Nanobody variants against a DUF306 domain-containing protein

The target is a DUF306 domain-containing protein from Gemmatimonadota, possibly one domain of a longer chain. The binder is a nanobody, and residues are numbered sequentially along each chain.

Target sequence: MKRLPQLLALAAVLACSDAPFAPTVENMAGDYTAHVLLTSDNAGAVDWIARGATLTLGLGRDGTTSGHLFVPGGGDGGSDLDADMAGVWLLVGGKVSFGQTADTFVRNMDFVPSQDRLSGDHTFDDGTRVRVVLTK

Starting binder: QVQLQESGGGLVQAGGSLRLSCAASGYTESNDIVAWYRQAPGKEREFVAAITGDGDPNYADSVKGRFTISRDNAKNTVYLQMNSLKPEDTAVYYCAALVTVWDEKYSYWGQGTQVTVSS

The two are predicted to dock like this:
Amino acid sequence: MKRLPQLLALAAVLACSDAPFAPTVENMAGDYTAHVLLTSDNAGAVDWIARGATLTLGLGRDGTTSGHLFVPGGGDGGSDLDADMAGVWLLVGGKVSFGQTADTFVRNMDFVPSQDRLSGDHTFDDGTRVRVVLTK
Amino acid sequence: QVQLQESGGGLVQAGGSLRLSCAASGYTESNDIVAWYRQAPGKEREFVAAITGDGDPNYADSVKGRFTISRDNAKNTVYLQMNSLKPEDTAVYYCAALVTVWDEKYSYWGQGTQVTVSS
Repeated sequence: MKRLPQLLALAAVLACSDAPFAPTVENMAGDYTAHVLLTSDNAGAVDWIARGATLTLGLGRDGTTSGHLFVPGGGDGGSDLDADMAGVWLLVGGKVSFGQTADTFVRNMDFVPSQDRLSGDHTFDDGTRVRVVLTK
Repeated sequence: QVQLQESGGGLVQAGGSLRLSCAASGYTESNDIVAWYRQAPGKEREFVAAITGDGDPNYADSVKGRFTISRDNAKNTVYLQMNSLKPEDTAVYYCAALVTVWDEKYSYWGQGTQVTVSS
């Protein structure tokens, strides 16, 4: 039987350094703003923050979300994507998952939590990769 | 359409135990995430516990070591075993689910079940 390397890594963290950040509902709650919103596919990449997109996302300790997504020219047919972020969020399985009423990429991808930060990187079935970084 | 039905609530003495059930009906994927929330009178709703389709749980600090979330995928049911109950656990308990269908997620809520812990 192989030894479990994870046990040695945990011991090393406790002995020499700050413990790894452990996300909880309490420490992940707060008001986030996107600083990265990138899409890419075979035809190229787009930096939507540089084009004026905004995403604010409030995570309540009661499991609710709030905030607003605006992506100029990022909607169907070149229209603006403009959506309310009201809904729910869950922290489980090492990820933050969303259930907003509005059907946007935010609802349809998972985010990796870290201290004051949410990072998403997902390739949808149509081949479009979306990368999002939010901080509070 | 997914519907969630909570059951198992009731009146119990402090130090006692209850098991809540959240039964799902309708179409579901194996990757659904289920959570329990609770709301005491005059307070905001708060997170209690959540579990992935694979059975990986998460708990609020206030319930760790006393509550256990589990699931039986054959019965499409999630359980919350509540041990060492305290009067401050008195609340309406709601289950919620995030269900993935293809590339989209949907959220659903149950109607709630009352838990009352007397001293």

The site on the target has a hydrophobic strand bearing Val88, Leu90 and Val92, and a more polar region around Asp103, Arg107, Asn108, Asp110 and Asp125. All structures and changes in binding here are computed predictions, not measurements. Each design is made from the best one so far, called the baseline, and compared with it.

The first design changes binder Ser107 to His in CDR3, where the serine only grazes target Val88 and Gly99. It would seem that the edit leaves predicted affinity lower, so it is dropped. The variant cannot be placed reliably on the target, which leaves the cause open.

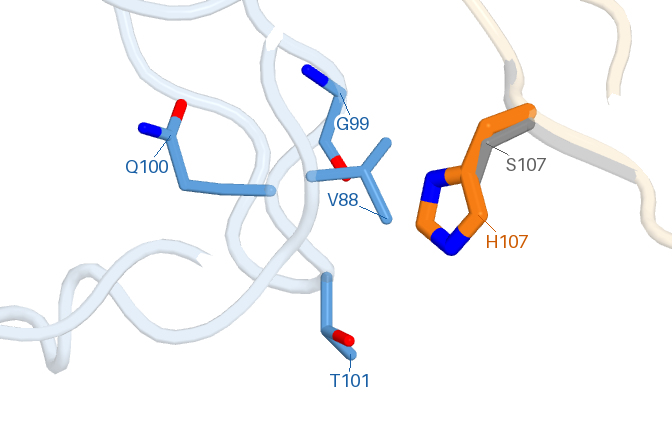
Binder Ser107 to His near target Val88 and Gly99, with the old side chain gray, the new one orange and target residues blue. Here and below, any dashes link polar atoms that lie close in one sampled model; some don't hold up in repeat predictions, and the text doesn't count them.

Also in CDR3, the next edit is Lys105 to Arg. The lysine forms a salt bridge with target Asp110, and its backbone hydrogen-bonds to target Arg107 and Asn108. Carrying arginine, the binder is greatly improved in predicted binding, and this design becomes the baseline. Arg105 keeps those interactions, rests against target Arg107 and hydrogen-bonds to target Ser97, although binder Tyr37 and Glu104 lose some packing. The broad guanidinium group probably reaches more partners while preserving the charge pair.

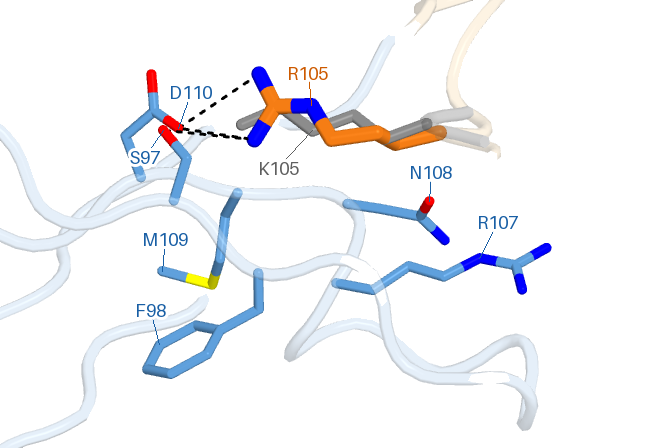
Binder Lys105 to Arg, with target Ser97, Arg107, Asn108 and Asp110.

Arg105 to His then replaces the side chain spanning target Ser97, Arg107 and Asp110. After this edit, the binder is predicted to bind far more loosely, and arginine stays. No dependable bound structure emerges, but a shorter, mostly neutral histidine would plausibly be a poor partner for that aspartate.

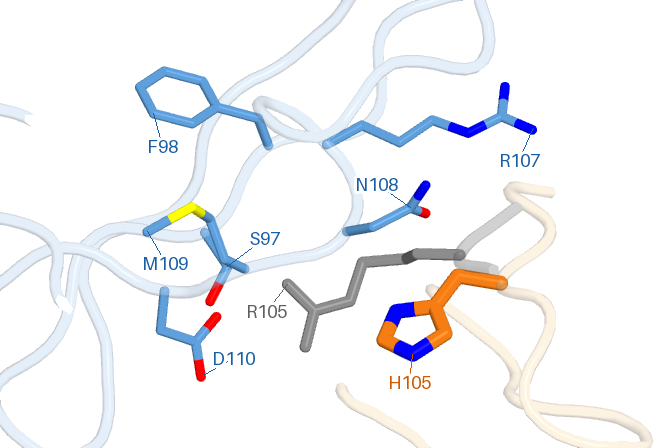
Binder Arg105 to His, laid onto the earlier design's pose, with target Ser97, Arg107 and Asp110.

The next design combines Ala50 to Thr in CDR2 with Glu104 to Pro in CDR3. The alanine lies against target Val92, and the glutamate sits near the like-charged target Asp103. The pair appears to leave predicted affinity much lower, and neither edit is kept. The modelled placement is too uncertain to read. Threonine could crowd the strand or proline could distort the loop, and their effects cannot be separated.

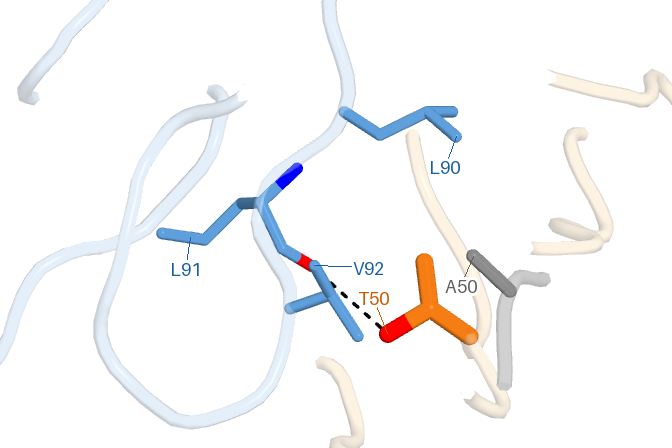
Binder Ala50 to Thr, with target Leu90, Leu91 and Val92.

Pro57 to Thr alters a CDR2 residue that just brushes target Val92. With threonine, the binder is improved over the baseline in modelled binding, and the edit is carried forward. Thr57 makes the same marginal contact, so the contacts do not explain the gain. Releasing proline's backbone constraint may help the loop settle.

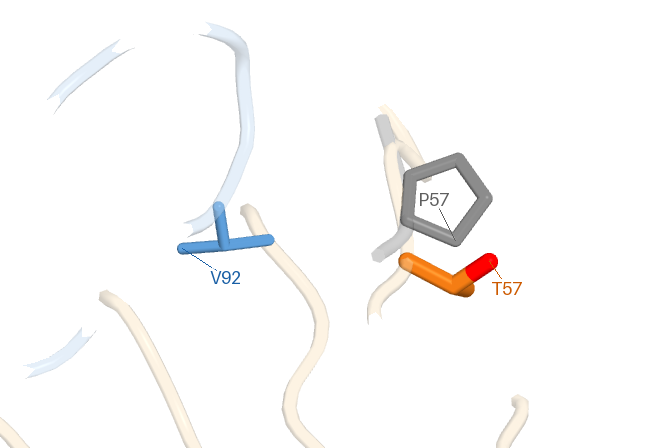
Binder Pro57 to Thr beside target Val92.

Glu104 to Asp shortens the binder's acidic side chain near target Asp103. After the edit, the binder is expected to bind about as before, and the baseline stands. Binder Asn58 gains packing against target Leu91, but Asp104 still faces a like charge, so any repulsion presumably remains.

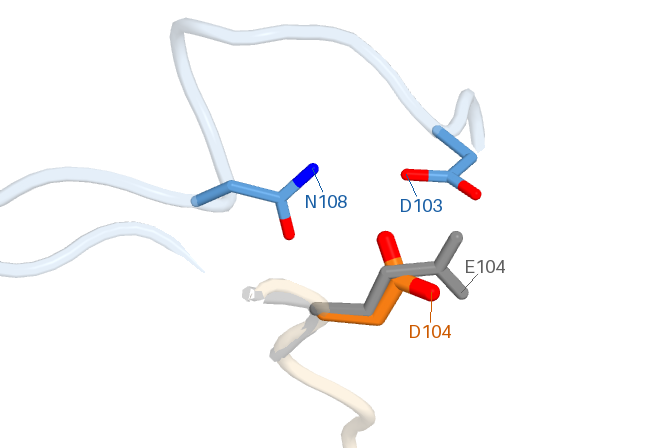
Binder Glu104 to Asp, with target Asp103 and Asn108.

In CDR1, Ile33 to Leu comes with Ala35 to Val. Both original residues touch target Leu90, and the isoleucine also reaches target Val92. It would seem that these edits leave computed affinity far lower, and both are set aside. There is no trustworthy pose to inspect. This snug patch may not tolerate altered branching or extra bulk, though either edit could be responsible.

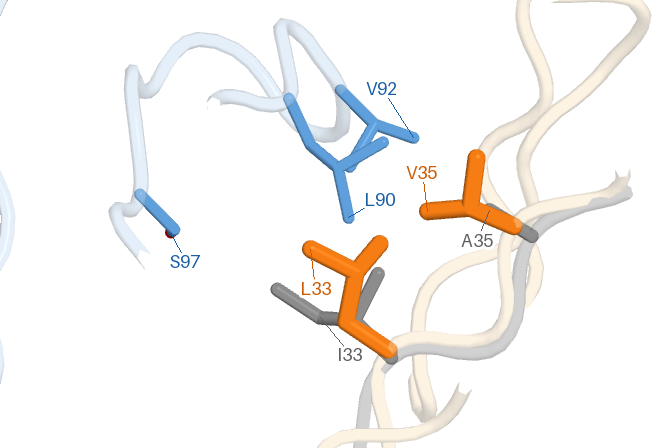
Binder Ile33 to Leu and Ala35 to Val, laid onto the earlier design's pose, with target Leu90, Val92 and Ser97.

Back in CDR3, Trp102 to Asp is paired with Glu104 to Arg. The tryptophan has no lasting contact with the target, while the glutamate still neighbours target Asp103. Carrying both edits, the binder is improved in predicted binding and becomes the baseline. Asp102 likewise finds no steady partner, whereas Arg104 lies against target Asp103 and forms a salt bridge with it. Turning repulsion into attraction is a plausible reason, but neither edit is tested alone.

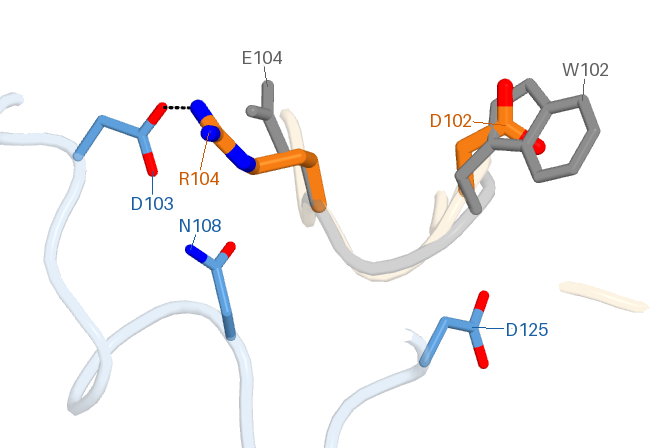
Binder Trp102 to Asp and Glu104 to Arg, with target Asp103, Asn108 and Asp125.

The following design makes Asn58 to Gln in CDR2 and Arg104 to Asp. The asparagine hydrogen-bonds to the backbone of target Leu91 and touches target Val92, and the arginine pairs with target Asp103. After these edits, the binder is predicted to bind more loosely, so neither is retained. Gln58 touches both strand residues but lacks the hydrogen bond, and Asp104 brings like charges together again. Either loss could matter, even though binder Arg105 regains a bond to target Ser97 that had lapsed in the baseline.

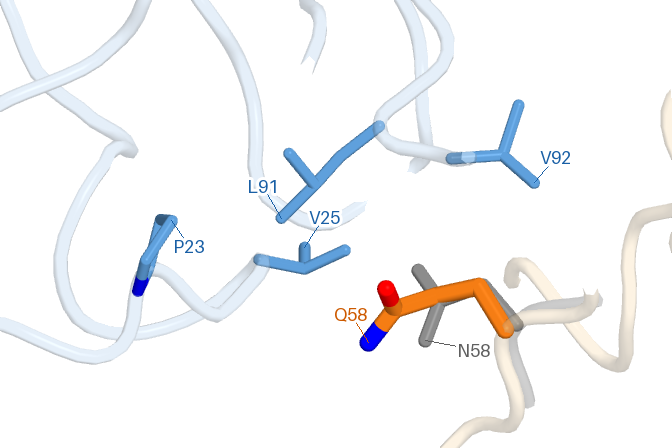
Binder Asn58 to Gln, with target Val25, Leu91 and Val92.

Thr52 to Asp changes another CDR2 residue resting on target Val92. The edit seems to leave predicted affinity about where it was, and threonine stays. Aspartate keeps the same contact, which suggests that this position has some tolerance among small polar side chains.

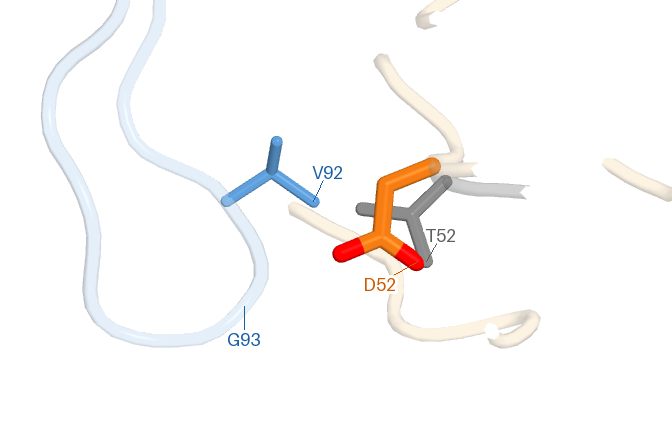
Binder Thr52 to Asp, with target Val92 and Gly93.

Next is Arg105 to Gln, at the binder residue that lies along target Arg107 and pairs with target Asp110. Carrying glutamine, the binder is impaired in modelled binding relative to the baseline, which is unchanged. Gln105 keeps its own backbone bonds and adds hydrogen bonds to the backbone of target Phe98 and Arg107. These apparently do not repay the lost salt bridge and packing.

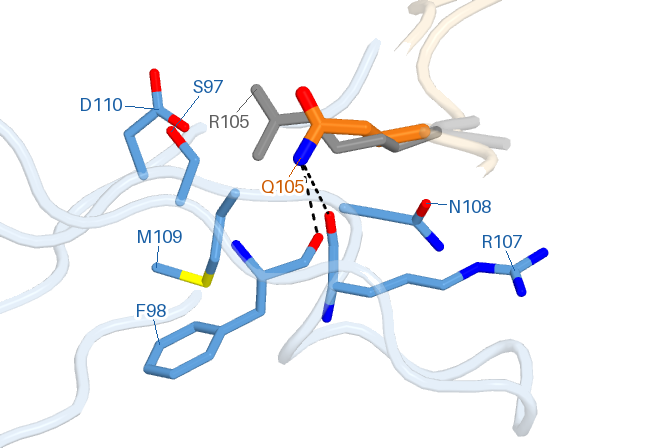
Binder Arg105 to Gln, with target Phe98, Arg107 and Asp110.

Arg105 to Met puts a long nonpolar side chain in place of that same partner of target Asp110. After the edit, the binder is expected to hold on more loosely, and arginine remains. Met105 nestles against target Ser97 and Phe98 with its backbone bonds intact. The salt bridge is gone, however, and binder Asp103 loses contacts with target Phe124 and Asp125, amid shifts in the framework contacts. Hydrophobic contact seems an inadequate substitute for charge here.

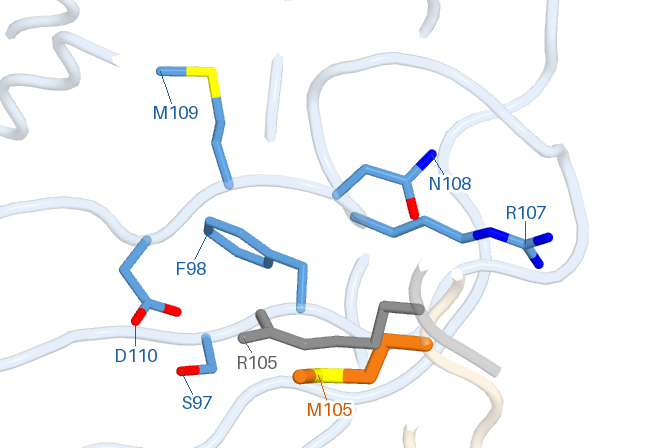
Binder Arg105 to Met, with target Ser97, Phe98 and Asp110.

The next edit takes the binder's own Asp103 to Asn. This CDR3 aspartate sits against target Phe124 and Asp125 and hydrogen-bonds to the latter's backbone, despite their shared charge. It would seem that the edit leaves predicted affinity lower, and it is not kept. Asn103 hydrogen-bonds to target Asp125 but loses the packing and the backbone bond, and binder Arg105 no longer packs against target Arg107. Although some contacts form elsewhere, the aspartate's fit may be worth more than relief from repulsion.

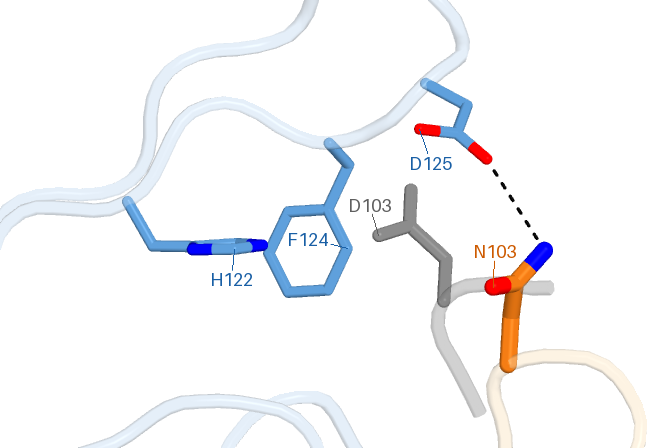
Binder Asp103 to Asn, with target His122, Phe124 and Asp125.

Thr57 to Val revisits the CDR2 position at the fringe of target Val92. With valine, the binder is essentially unchanged in computed binding, so the baseline keeps threonine. The contact remains faint. The hydroxyl appears dispensable, which fits the idea that the earlier gain comes from removing proline.

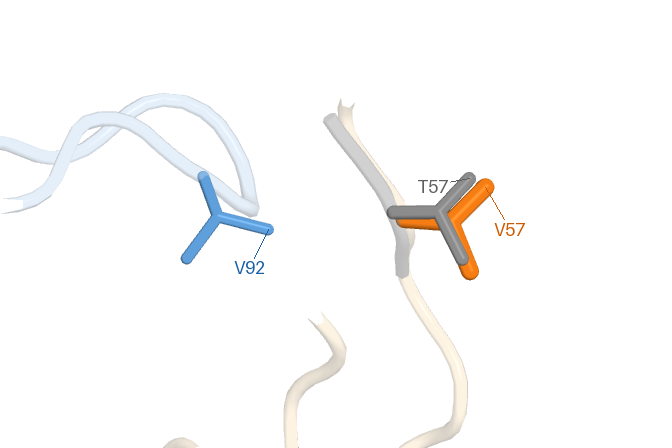
Binder Thr57 to Val beside target Val92.

Another design joins the binder edits Ile33 to Val and Asp103 to Gly. The isoleucine covers target Leu90 and Val92, and the aspartate engages target Phe124 and Asp125. After both edits, the binder is predicted to bind much more loosely, and the baseline holds. Val33 reaches only target Leu90, while Gly103 merely skims target Asn108. Trimming side chains in two separate patches probably accounts for the drop, in unknown shares.

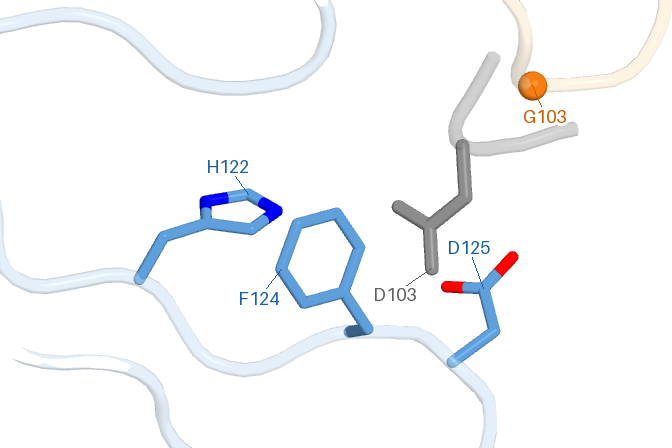
Binder Asp103 to Gly, with target His122, Phe124 and Asp125.

Arg104 to Leu and Arg105 to His together replace the binder's partners for target Asp103 and Asp110. The edits appear to leave modelled affinity far lower, and both are dropped. Leu104 leans on target Asn108, and His105 packs and hydrogen-bonds with target Arg107 and Asn108, but neither forms a salt bridge. Binder Asp103 also trades its hold on target Phe124 and Asp125 for a hydrogen bond to target His122. Losing both charge pairs is a likely contributor.

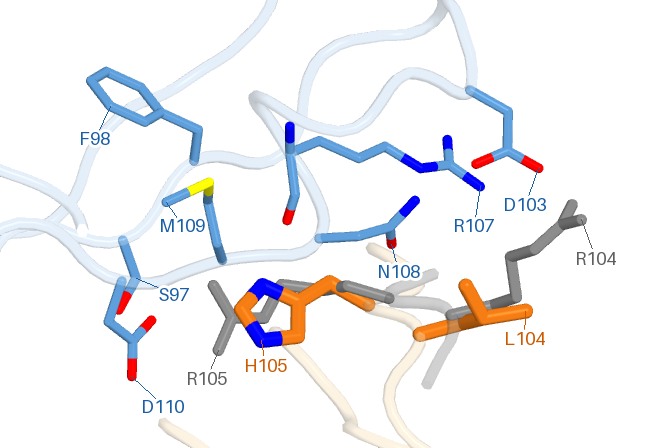
Binder Arg104 to Leu and Arg105 to His, with target Asp103, Arg107, Asn108 and Asp110.

The best design overall carries Pro57 to Thr, Trp102 to Asp, Glu104 to Arg and Lys105 to Arg. It is predicted to bind far better than the start, and its interface is modelled with confidence.

Final binder: QVQLQESGGGLVQAGGSLRLSCAASGYTESNDIVAWYRQAPGKEREFVAAITGDGDTNYADSVKGRFTISRDNAKNTVYLQMNSLKPEDTAVYYCAALVTVDDRRYSYWGQGTQVTVSS

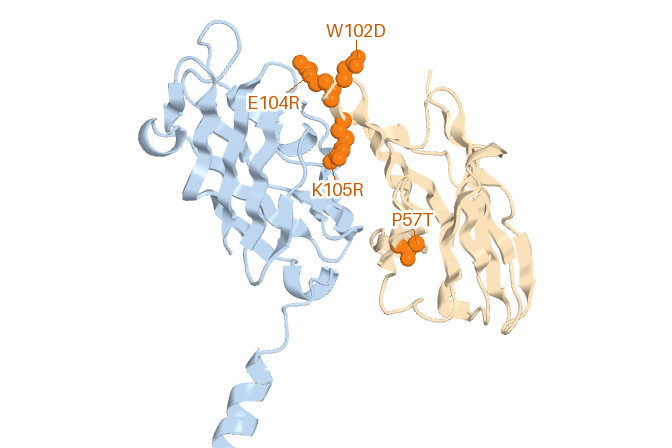
The whole final complex, with the target pale blue, the binder pale orange and the side chains that differ from the start as orange spheres.

Along the target's hydrophobic strand, the predictions favor keeping the close fit of binder Ile33, Ala35, Tyr37, Phe47, Ala50 and Leu98 around target Leu90 and Val92, with binder Trp109 on target Val88 and binder Asn58 bonded to the strand's backbone. Designs that reshape binder positions 33, 35, 50 or 58 fare worse, though each carries a second edit. Nearby there is more freedom: position 52 accepts threonine or aspartate, and position 57 does better with threonine or valine than with proline.

In CDR3, the predictions most clearly favor arginine at 105, facing target Asp110, over lysine, glutamine, methionine or histidine. They also favor arginine over an acid at 104, facing target Asp103, at least alongside binder Asp102. Binder position 103 does best as aspartate against target Phe124 and Asp125, despite the like charge. The changes to avoid are neutral residues at 105 and edits that relieve a repulsion at the cost of packing and a backbone hydrogen bond.